The starting design was a nanobody (VHH) modelled against a largely helical surface of a FecR N-terminal domain-containing protein from Pseudomonas.

Target sequence: MDTADDGLIGQVRLQALRRFLEIHRSPDDKDKLSALAQWLEQCPTHRQAFRELGQALAKVAEDPDVLETALEAMLLQYSAGSTRH

Starting nanobody: EVQLVESGGGVVQPGGSLRLSCAASGFIRGIIASYWYRQAAGIERELIASINLDDRTNYVDSVKGRFTISRDNSENTMYLQMNSLRAEDTGLYYCAAFQLRRGRGRIVGFFEYWGQGTLVTVSS

Here is the predicted structure of the unmutated complex.
């Protein structure tokens, strides 16, 4: 990605993480799953951000409690990154 | 994991039709969206049609009205019906899918899978 788009990419990365957390907390909620699928179809940057999130999560254990701690840390990091340049 | 295999590509004259198939096998639970992409020579792979878990579909403008994505869940197969084909539709067509993986009843990750592609050539 071009550095000129870093702010927009940061916002999309936060959206990807929030959507993943939403379904992580409510995994059988079909409306939230459908909303994620719709968000993924909207734009190639959404799909790329979600793909990158998946790559980052592959480095974390599959234990749901460990995963949730890692996701909360990423949320804090992405929020701090979007206010820092 | 998930394997996706495309078939149905071939050579067709302008104005003709083809139906592409994408058969999914392996551990297919948790697929929330499936896609058709195409790649013409010298350009990036382009999403052209999508179908999500509630059967909602979407298309790019260049194929609306000519292409129809559909799914047969009993056969784990997605289709792309392509009508009124044009020379600019020539390219390599891929199917892809996003899968959410569960552990202990929670979503623990997600994965993207791609087929190897099927070639569509539209020429006189």
């Amino acid at each position: 990605m071009d550095t000129a788009d870093d702010g927009l990419i940061g916002q999309v990365r936060l959206q990807a993480l929030r959507r993943f957390l939403e379904i992580h907390r409510s995994p059988d909620d079909k409306d939230k799953l459908s909303a994620l699928a719709q968000w993924l179809e909207q734009c190639p940057t959404h799909r790329q951000a979600f793909r990158e999130l998946g790559q980052a999560l592959a480095k974390v254990a599959e234990d749901p409690d460990v995963l949730e701690t890692a996701l909360e840390a990423m949320l804090l990091q992405y929020s701090a990154g979007s206010t820092r340049h | 994991e998930v394997q996706l295999v495309e078939s149905g590509g071939g050579v067709v004259q302008p104005g003709g039709s083809l139906r592409l198939s994408c058969a999914a096998s392996g551990f297919i639970r948790g697929i929330i969206a499936s896609y058709w992409y195409r790649q013409a020579a010298g350009i990036e792979r382009e999403l052209i049609a999508s179908i999500n878990l509630d059967d909602r579909t979407n298309y790019v403008d260049s194929v609306k009205g000519r292409f129809t994505i559909s799914r047969d869940n009993s056969e784990n197969t997605m289709y792309l019906q392509m009508n009124s084909l044009r020379a600019e539709d020539t390219g390599l067509y891929y199917c892809a899918a996003f899968q959410l993986r569960r552990g202990r009843g929670r979503i623990v990750g997600f994965f993207e899978y791609w087929g190897q592609g099927t070639l569509v050539t539209v020429s006189s």

Every structure here, like every gain, loss or tie, was computed rather than measured. Residues are numbered sequentially along each chain, not by an antibody scheme.

The binder's CDR2 lay along the target helix running from L33 to E41, with I32 of CDR1 alongside, while framework Y37 hydrogen-bonded to target R47. The long CDR3 covered most of the remaining site. Its F98, L100, I107, V108 and F110 rested mainly on nonpolar side chains, and its R101, R102, R106 and E112 formed salt bridges with target E62, D28, E68 and R51, respectively. Each step was made on the best design so far, called the reference, and judged against it.

The first step combined Y35Q, V108R and E112W. Binder Y35 had grazed target L40, V108 had rested on target P64 and L67, and E112 had paired with target R51. The combination seemed to hurt predicted binding and was dropped. The variant could not be placed reliably on the target. Losing a salt bridge and putting a charge on a nonpolar patch were both plausible causes.

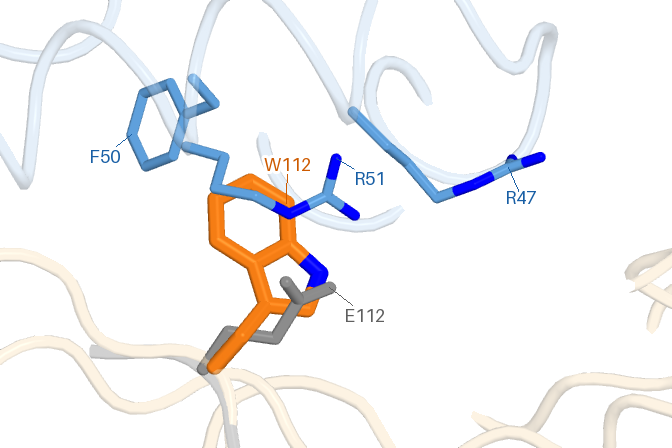
E112W near target R47, F50 and R51, with the variant laid onto the earlier pose, the old side chain gray, the new one orange and target residues blue. In every panel, a dashed line is a polar contact in that particular model; the description keeps to bonds found in a majority of the models.

Next came I32N, at the CDR1 residue that leaned on target L36. With this mutation, the binder was predicted to hold the target far less tightly, and I32 stayed. There was no trustworthy pose to inspect. Asparagine is close to isoleucine in size, so polarity was the likely problem: an amide gives up water when buried, and a leucine offers no hydrogen bond in return.

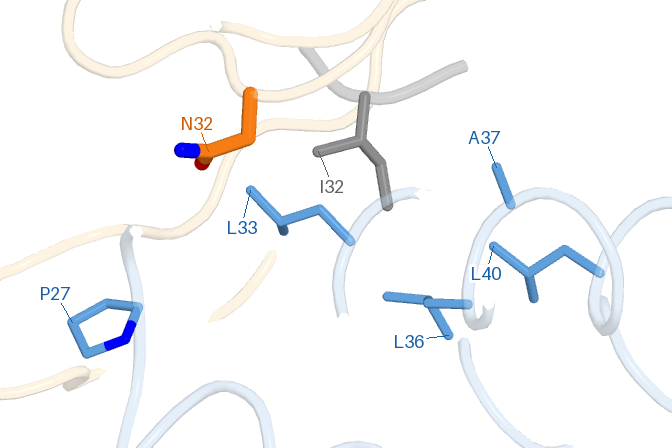
I32N beside target L33, L36, A37 and L40.

R56I replaced a CDR2 arginine that lay against target Q38 and hydrogen-bonded to it. Engagement was expected to be preserved, and the reference stayed as it was. The isoleucine only brushed Q38, while binder S50 gained packing against target E41. Either the hydrogen bond was worth little, as is common where water competes, or the new packing made up for it.

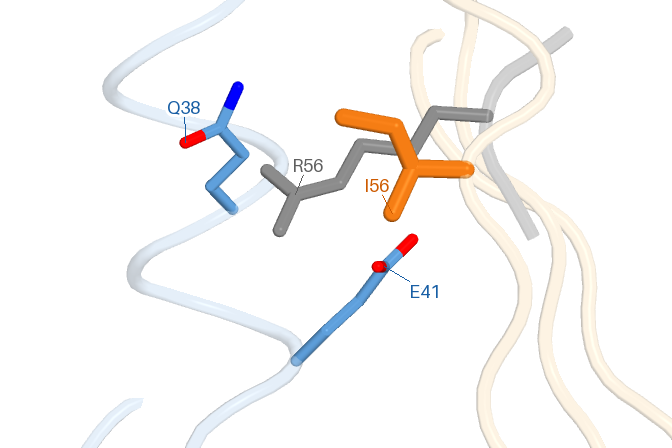
R56I with target Q38 and E41.

F110H altered the CDR3 ring that sat among target F20, F50, L53 and G54. It seemed to hurt badly in the prediction and was set aside. No dependable pose emerged. Histidine keeps a flat ring but adds two nitrogens that need partners, which this greasy patch probably could not supply.

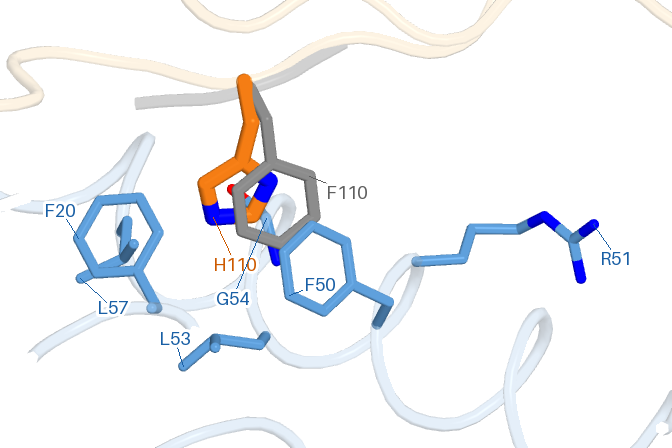
F110H, overlaid on the earlier pose, among target F20, F50, L53 and G54.

R102V, V108W and F110Y were then tried together. Binder R102 had lain on target P27, hydrogen-bonded to its backbone and paired with D28, while V108 and F110 covered their nonpolar patches. With all three, the modelled binder appeared to bind less tightly, so none was kept. Its placement was uncertain. Valine could not make the arginine's polar contacts, and the bulky tryptophan or the added hydroxyl may have fitted poorly, but the effects could not be separated.

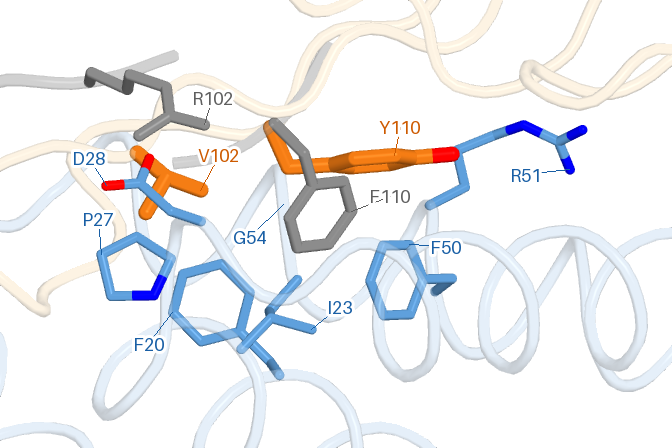
F110Y and R102V, overlaid on the earlier pose, with target F20, P27, D28 and F50.

Another step joined R56N, L100M and I107Q. Binder R56 had contacted target Q38, and L100 had touched target I23 and L36. I107 had nestled against target F20, I23 and P27, its backbone hydrogen-bonded to H24. Engagement was predicted to be severely impaired, and the set was discarded without yielding a credible pose. Since position 56 had already tolerated losing its arginine, suspicion fell on CDR3, especially the polar glutamine in nonpolar surroundings, though that mutation was not tested alone.

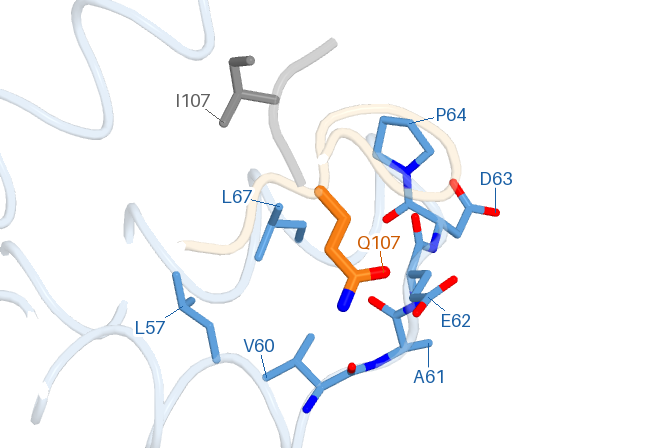
I107Q, overlaid on the earlier pose, with target L57, A61, E62, P64 and L67.

G103A added a methyl group to a CDR3 glycine that just reached target P64. The change seemed to help predicted binding greatly, and this variant became the reference. The alanine made only glancing contact with target E62 and P64, and binder S50 lost its hydrogen bond to target E41, so the contacts did not explain the gain. Alanine allows fewer backbone conformations than glycine, and it may have steadied the long loop in its bound shape.

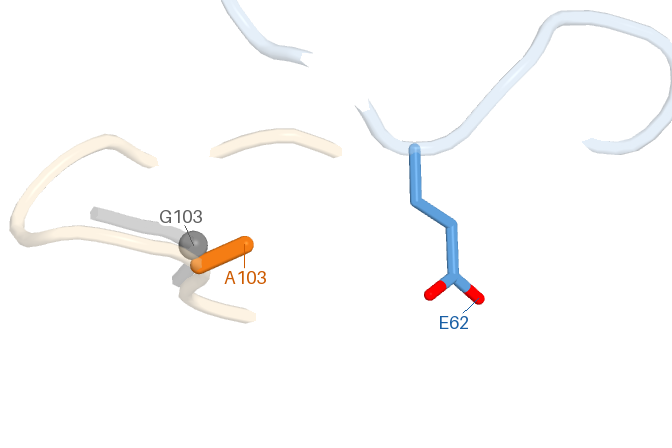
G103A near target E62.

On that background, F111Y added a hydroxyl to a CDR3 ring with no consistent target contact. The binder appeared to bind about as tightly in the model, and F111 was retained. The tyrosine skimmed target E62, and a salt bridge that binder R106 made to target D65 in the reference disappeared. The hydroxyl apparently found little to do here.

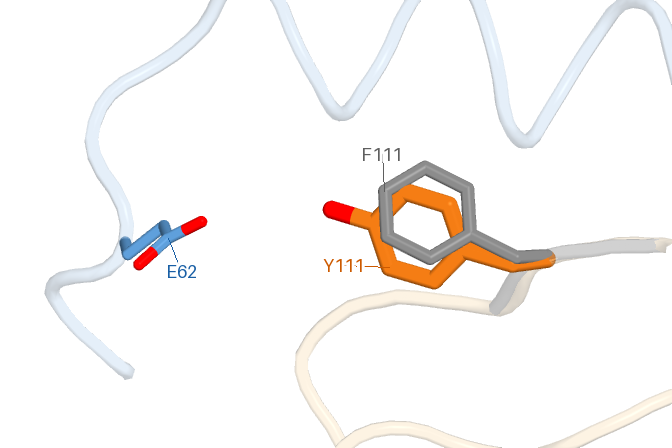
F111Y near target E62.

R106H changed an arginine that stretched over target H24 and P64 and paired with both D65 and E68. Computed engagement was impaired, so the arginine stayed. The histidine settled against target E62 and L67 with neither salt bridge. Distant contacts changed too: binder Y35 and L47 now met target E41, and binder Y37 lost its hydrogen bond to target R47. A short, mostly neutral side chain probably lacked the reach and charge that this acidic corner favored.

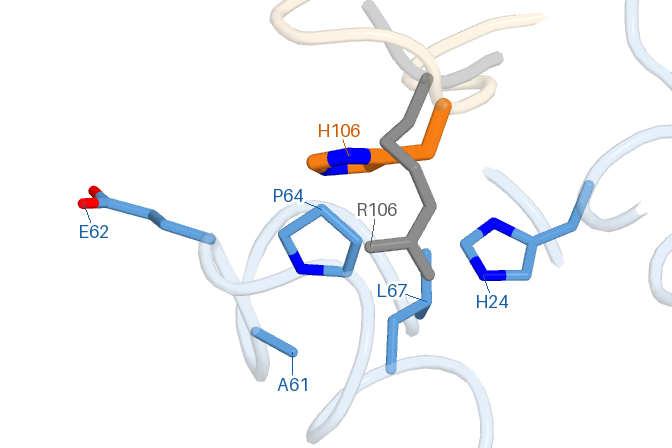
R106H with target H24, E62, P64 and L67, the old binder laid onto the new pose.

V108R then returned on its own, replacing the valine on target P64 and L67. It seemed to hurt modelled binding and was not adopted. The arginine found no lasting partner and the binder shifted, bringing its I32 and Y35 to target A37 while its Y37 and L47 let go of target R47. Even with acidic residues nearby, this spot apparently suited a compact nonpolar group. The same mutation may have contributed to the loss in the first step.

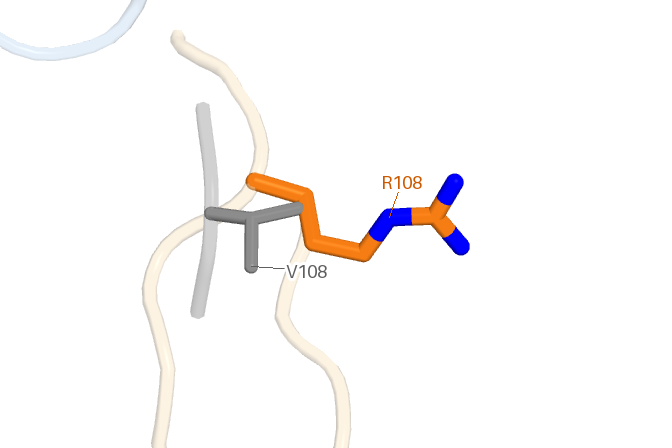
V108R, the old binder laid onto the new pose, with no target residue close enough to draw.

I32V, D54Q and R56Y changed the binder residues facing target L36, S34 and Q38, respectively. With them, the binder was predicted to bind less tightly, and the reference held. V32 touched target L33 instead of L36, Q54 kept the hydrogen bond to S34 and added packing, and Y56 scarcely reached Q38. Binder S50 regained its bond to target E41, but F98 came off target R47. Poorer coverage of L36 would fit the I32N result, although the CDR2 mutations could have shared the cost.

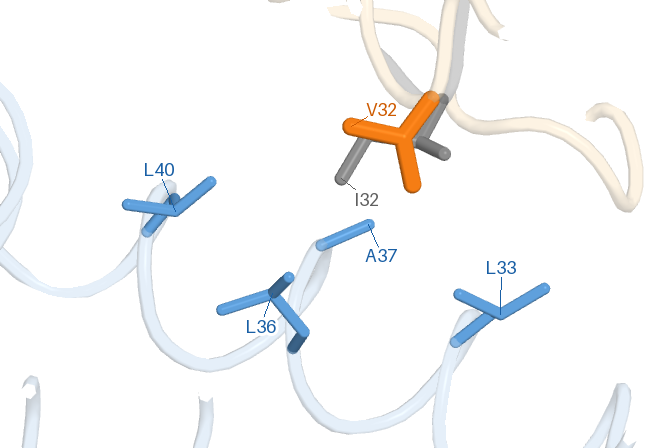
I32V beside target L33, L36, A37 and L40.

N52D, R104N and V108A followed. Binder N52 had rested on target A37, R104 on P64, and V108 on P64 and L67. Engagement was expected to suffer, and all three were left behind. D52 and N104 made only faint contact with target S34 and P64, respectively, and A108 had no stable contact. Packing had thinned at every mutated site, so any of them might have been responsible.

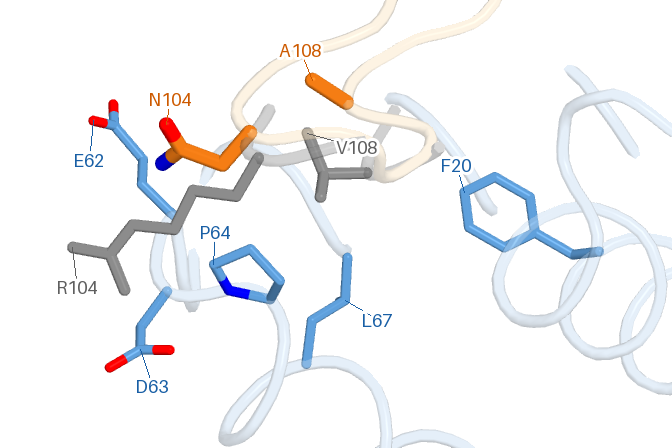
V108A and R104N with target E62, D63, P64 and L67.

L53Y enlarged the CDR2 residue that sat on target L33. It seemed to do essentially nothing to predicted binding, and leucine remained. The tyrosine spread over target K30, L33 and S34 and hydrogen-bonded to the K30 backbone. A few contacts appeared elsewhere too, but binder R56 and R104 lost packing and R106 lost its bridge to target D65. The gains and losses may simply have cancelled.

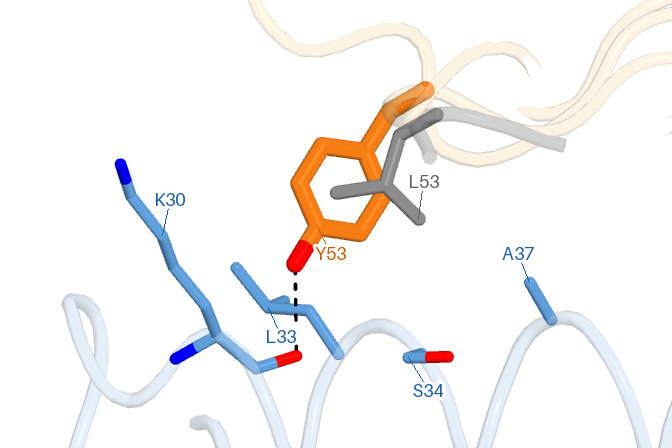
L53Y with target K30, L33, S34 and A37.

F98L trimmed a CDR3 ring that lay against target L40, R47 and R51 in the reference. With leucine, the modelled binder appeared to hold on about as tightly, and the reference was unchanged. L98 only grazed target L40 and F50, while binder N52 lost its packing on target A37 and N58 its hydrogen bond to target E41. For all its neighbors, the ring seemed dispensable, at least with another nonpolar residue in its place.

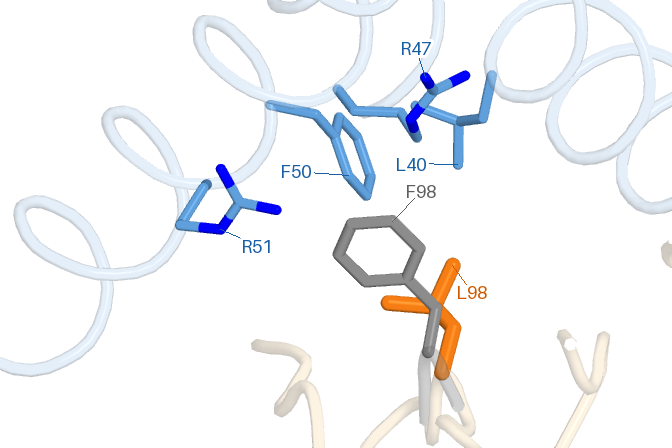
F98L among target L40, R47, F50 and R51.

R29S, F110P and F111Y came as a set. Neither R29 in CDR1 nor F111 had touched the target consistently, whereas F110 occupied the patch formed by target F20, F50, L53 and G54. Engagement was predicted to be greatly enhanced, and all three joined G103A in the new reference. P110 met the same target residues as the phenylalanine, and Y111 lay on target A61. Binder F98, L100 and A103 gained packing on target F50, F20 and P64, respectively, while I107 left F20.

Proline is nonpolar and restricts the backbone, so it may have satisfied the patch while setting the loop's shape. That would fit the histidine and tyrosine results if a nonpolar surface mattered more than an aromatic ring. Still, F110P and R29S were never isolated, and F111Y, neutral alone, could have behaved differently beside a proline.

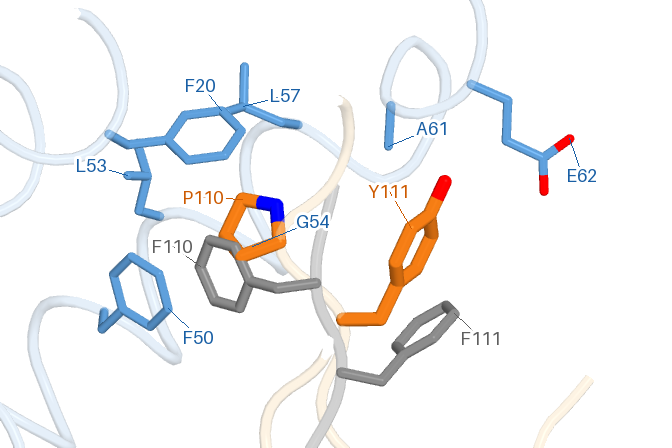
F110P and F111Y with target F20, F50, L53, G54 and A61.

D54N, R106M and Y111N were made on this reference. Binder D54 had hydrogen-bonded to target S34, R106 had bridged to target D65 and E68, and Y111 had covered target A61. The mutations seemed to hurt computed binding and were rejected. N54 kept its hydrogen bond, and M106 still lay across target H24 and P64 but formed no salt bridges. N111 lost regular contact, while binder L100 picked up target F50. The missing charge at 106 was a likely cause, as with R106H, though losing the tyrosine may also have counted.

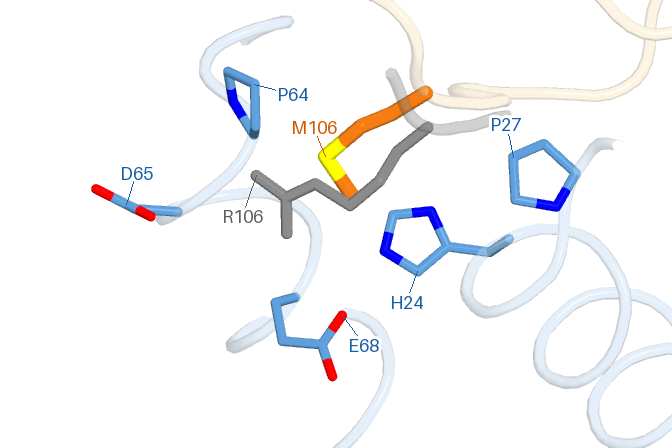
R106M with target H24, P64, D65 and E68.

The best design overall carried R29S, G103A, F110P and F111Y. It was predicted to bind far better than the start, with a confidently modelled interface.

Final nanobody: EVQLVESGGGVVQPGGSLRLSCAASGFISGIIASYWYRQAAGIERELIASINLDDRTNYVDSVKGRFTISRDNSENTMYLQMNSLRAEDTGLYYCAAFQLRRARGRIVGPYEYWGQGTLVTVSS

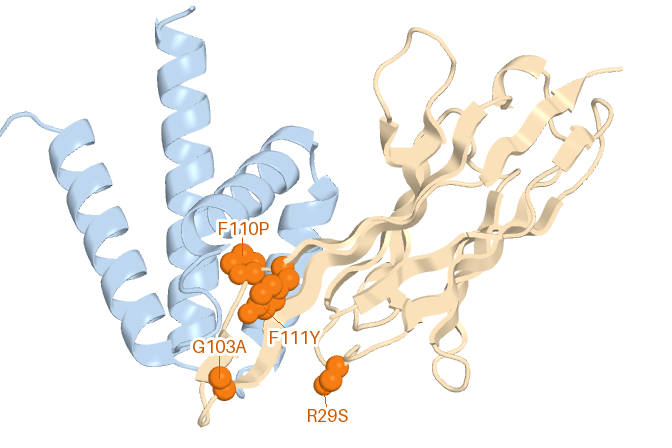
The whole final complex, with the target pale blue, the binder pale orange and side chains that differ from the start as orange spheres.

Against this target, the predictions favored a CDR3 that laid nonpolar side chains on the helices and surrounded them with complementary charges. In the binder, that meant proline at 110 against target F20, F50, L53 and G54, valine at 108 on target P64 and L67, and L100 and I107 around target F20 and I23, supported by CDR1 I32 on target L36. Arginine at 106, reaching target D65 and E68, was the best-supported charge, while the salt bridges of binder R101, R102, R104 and E112 were not tested singly. Both gains included a residue expected to stiffen the loop: alanine at 103 alone, and proline at 110 in company with S29 and Y111. Binder positions 53, 56 and 98 each tolerated a substitution without benefit. The predictions argued against polar groups at 32 and 110, arginine at 108 and removing the charge at 106, and, less certainly, against a polar residue at 107 or a much larger or smaller one at 108.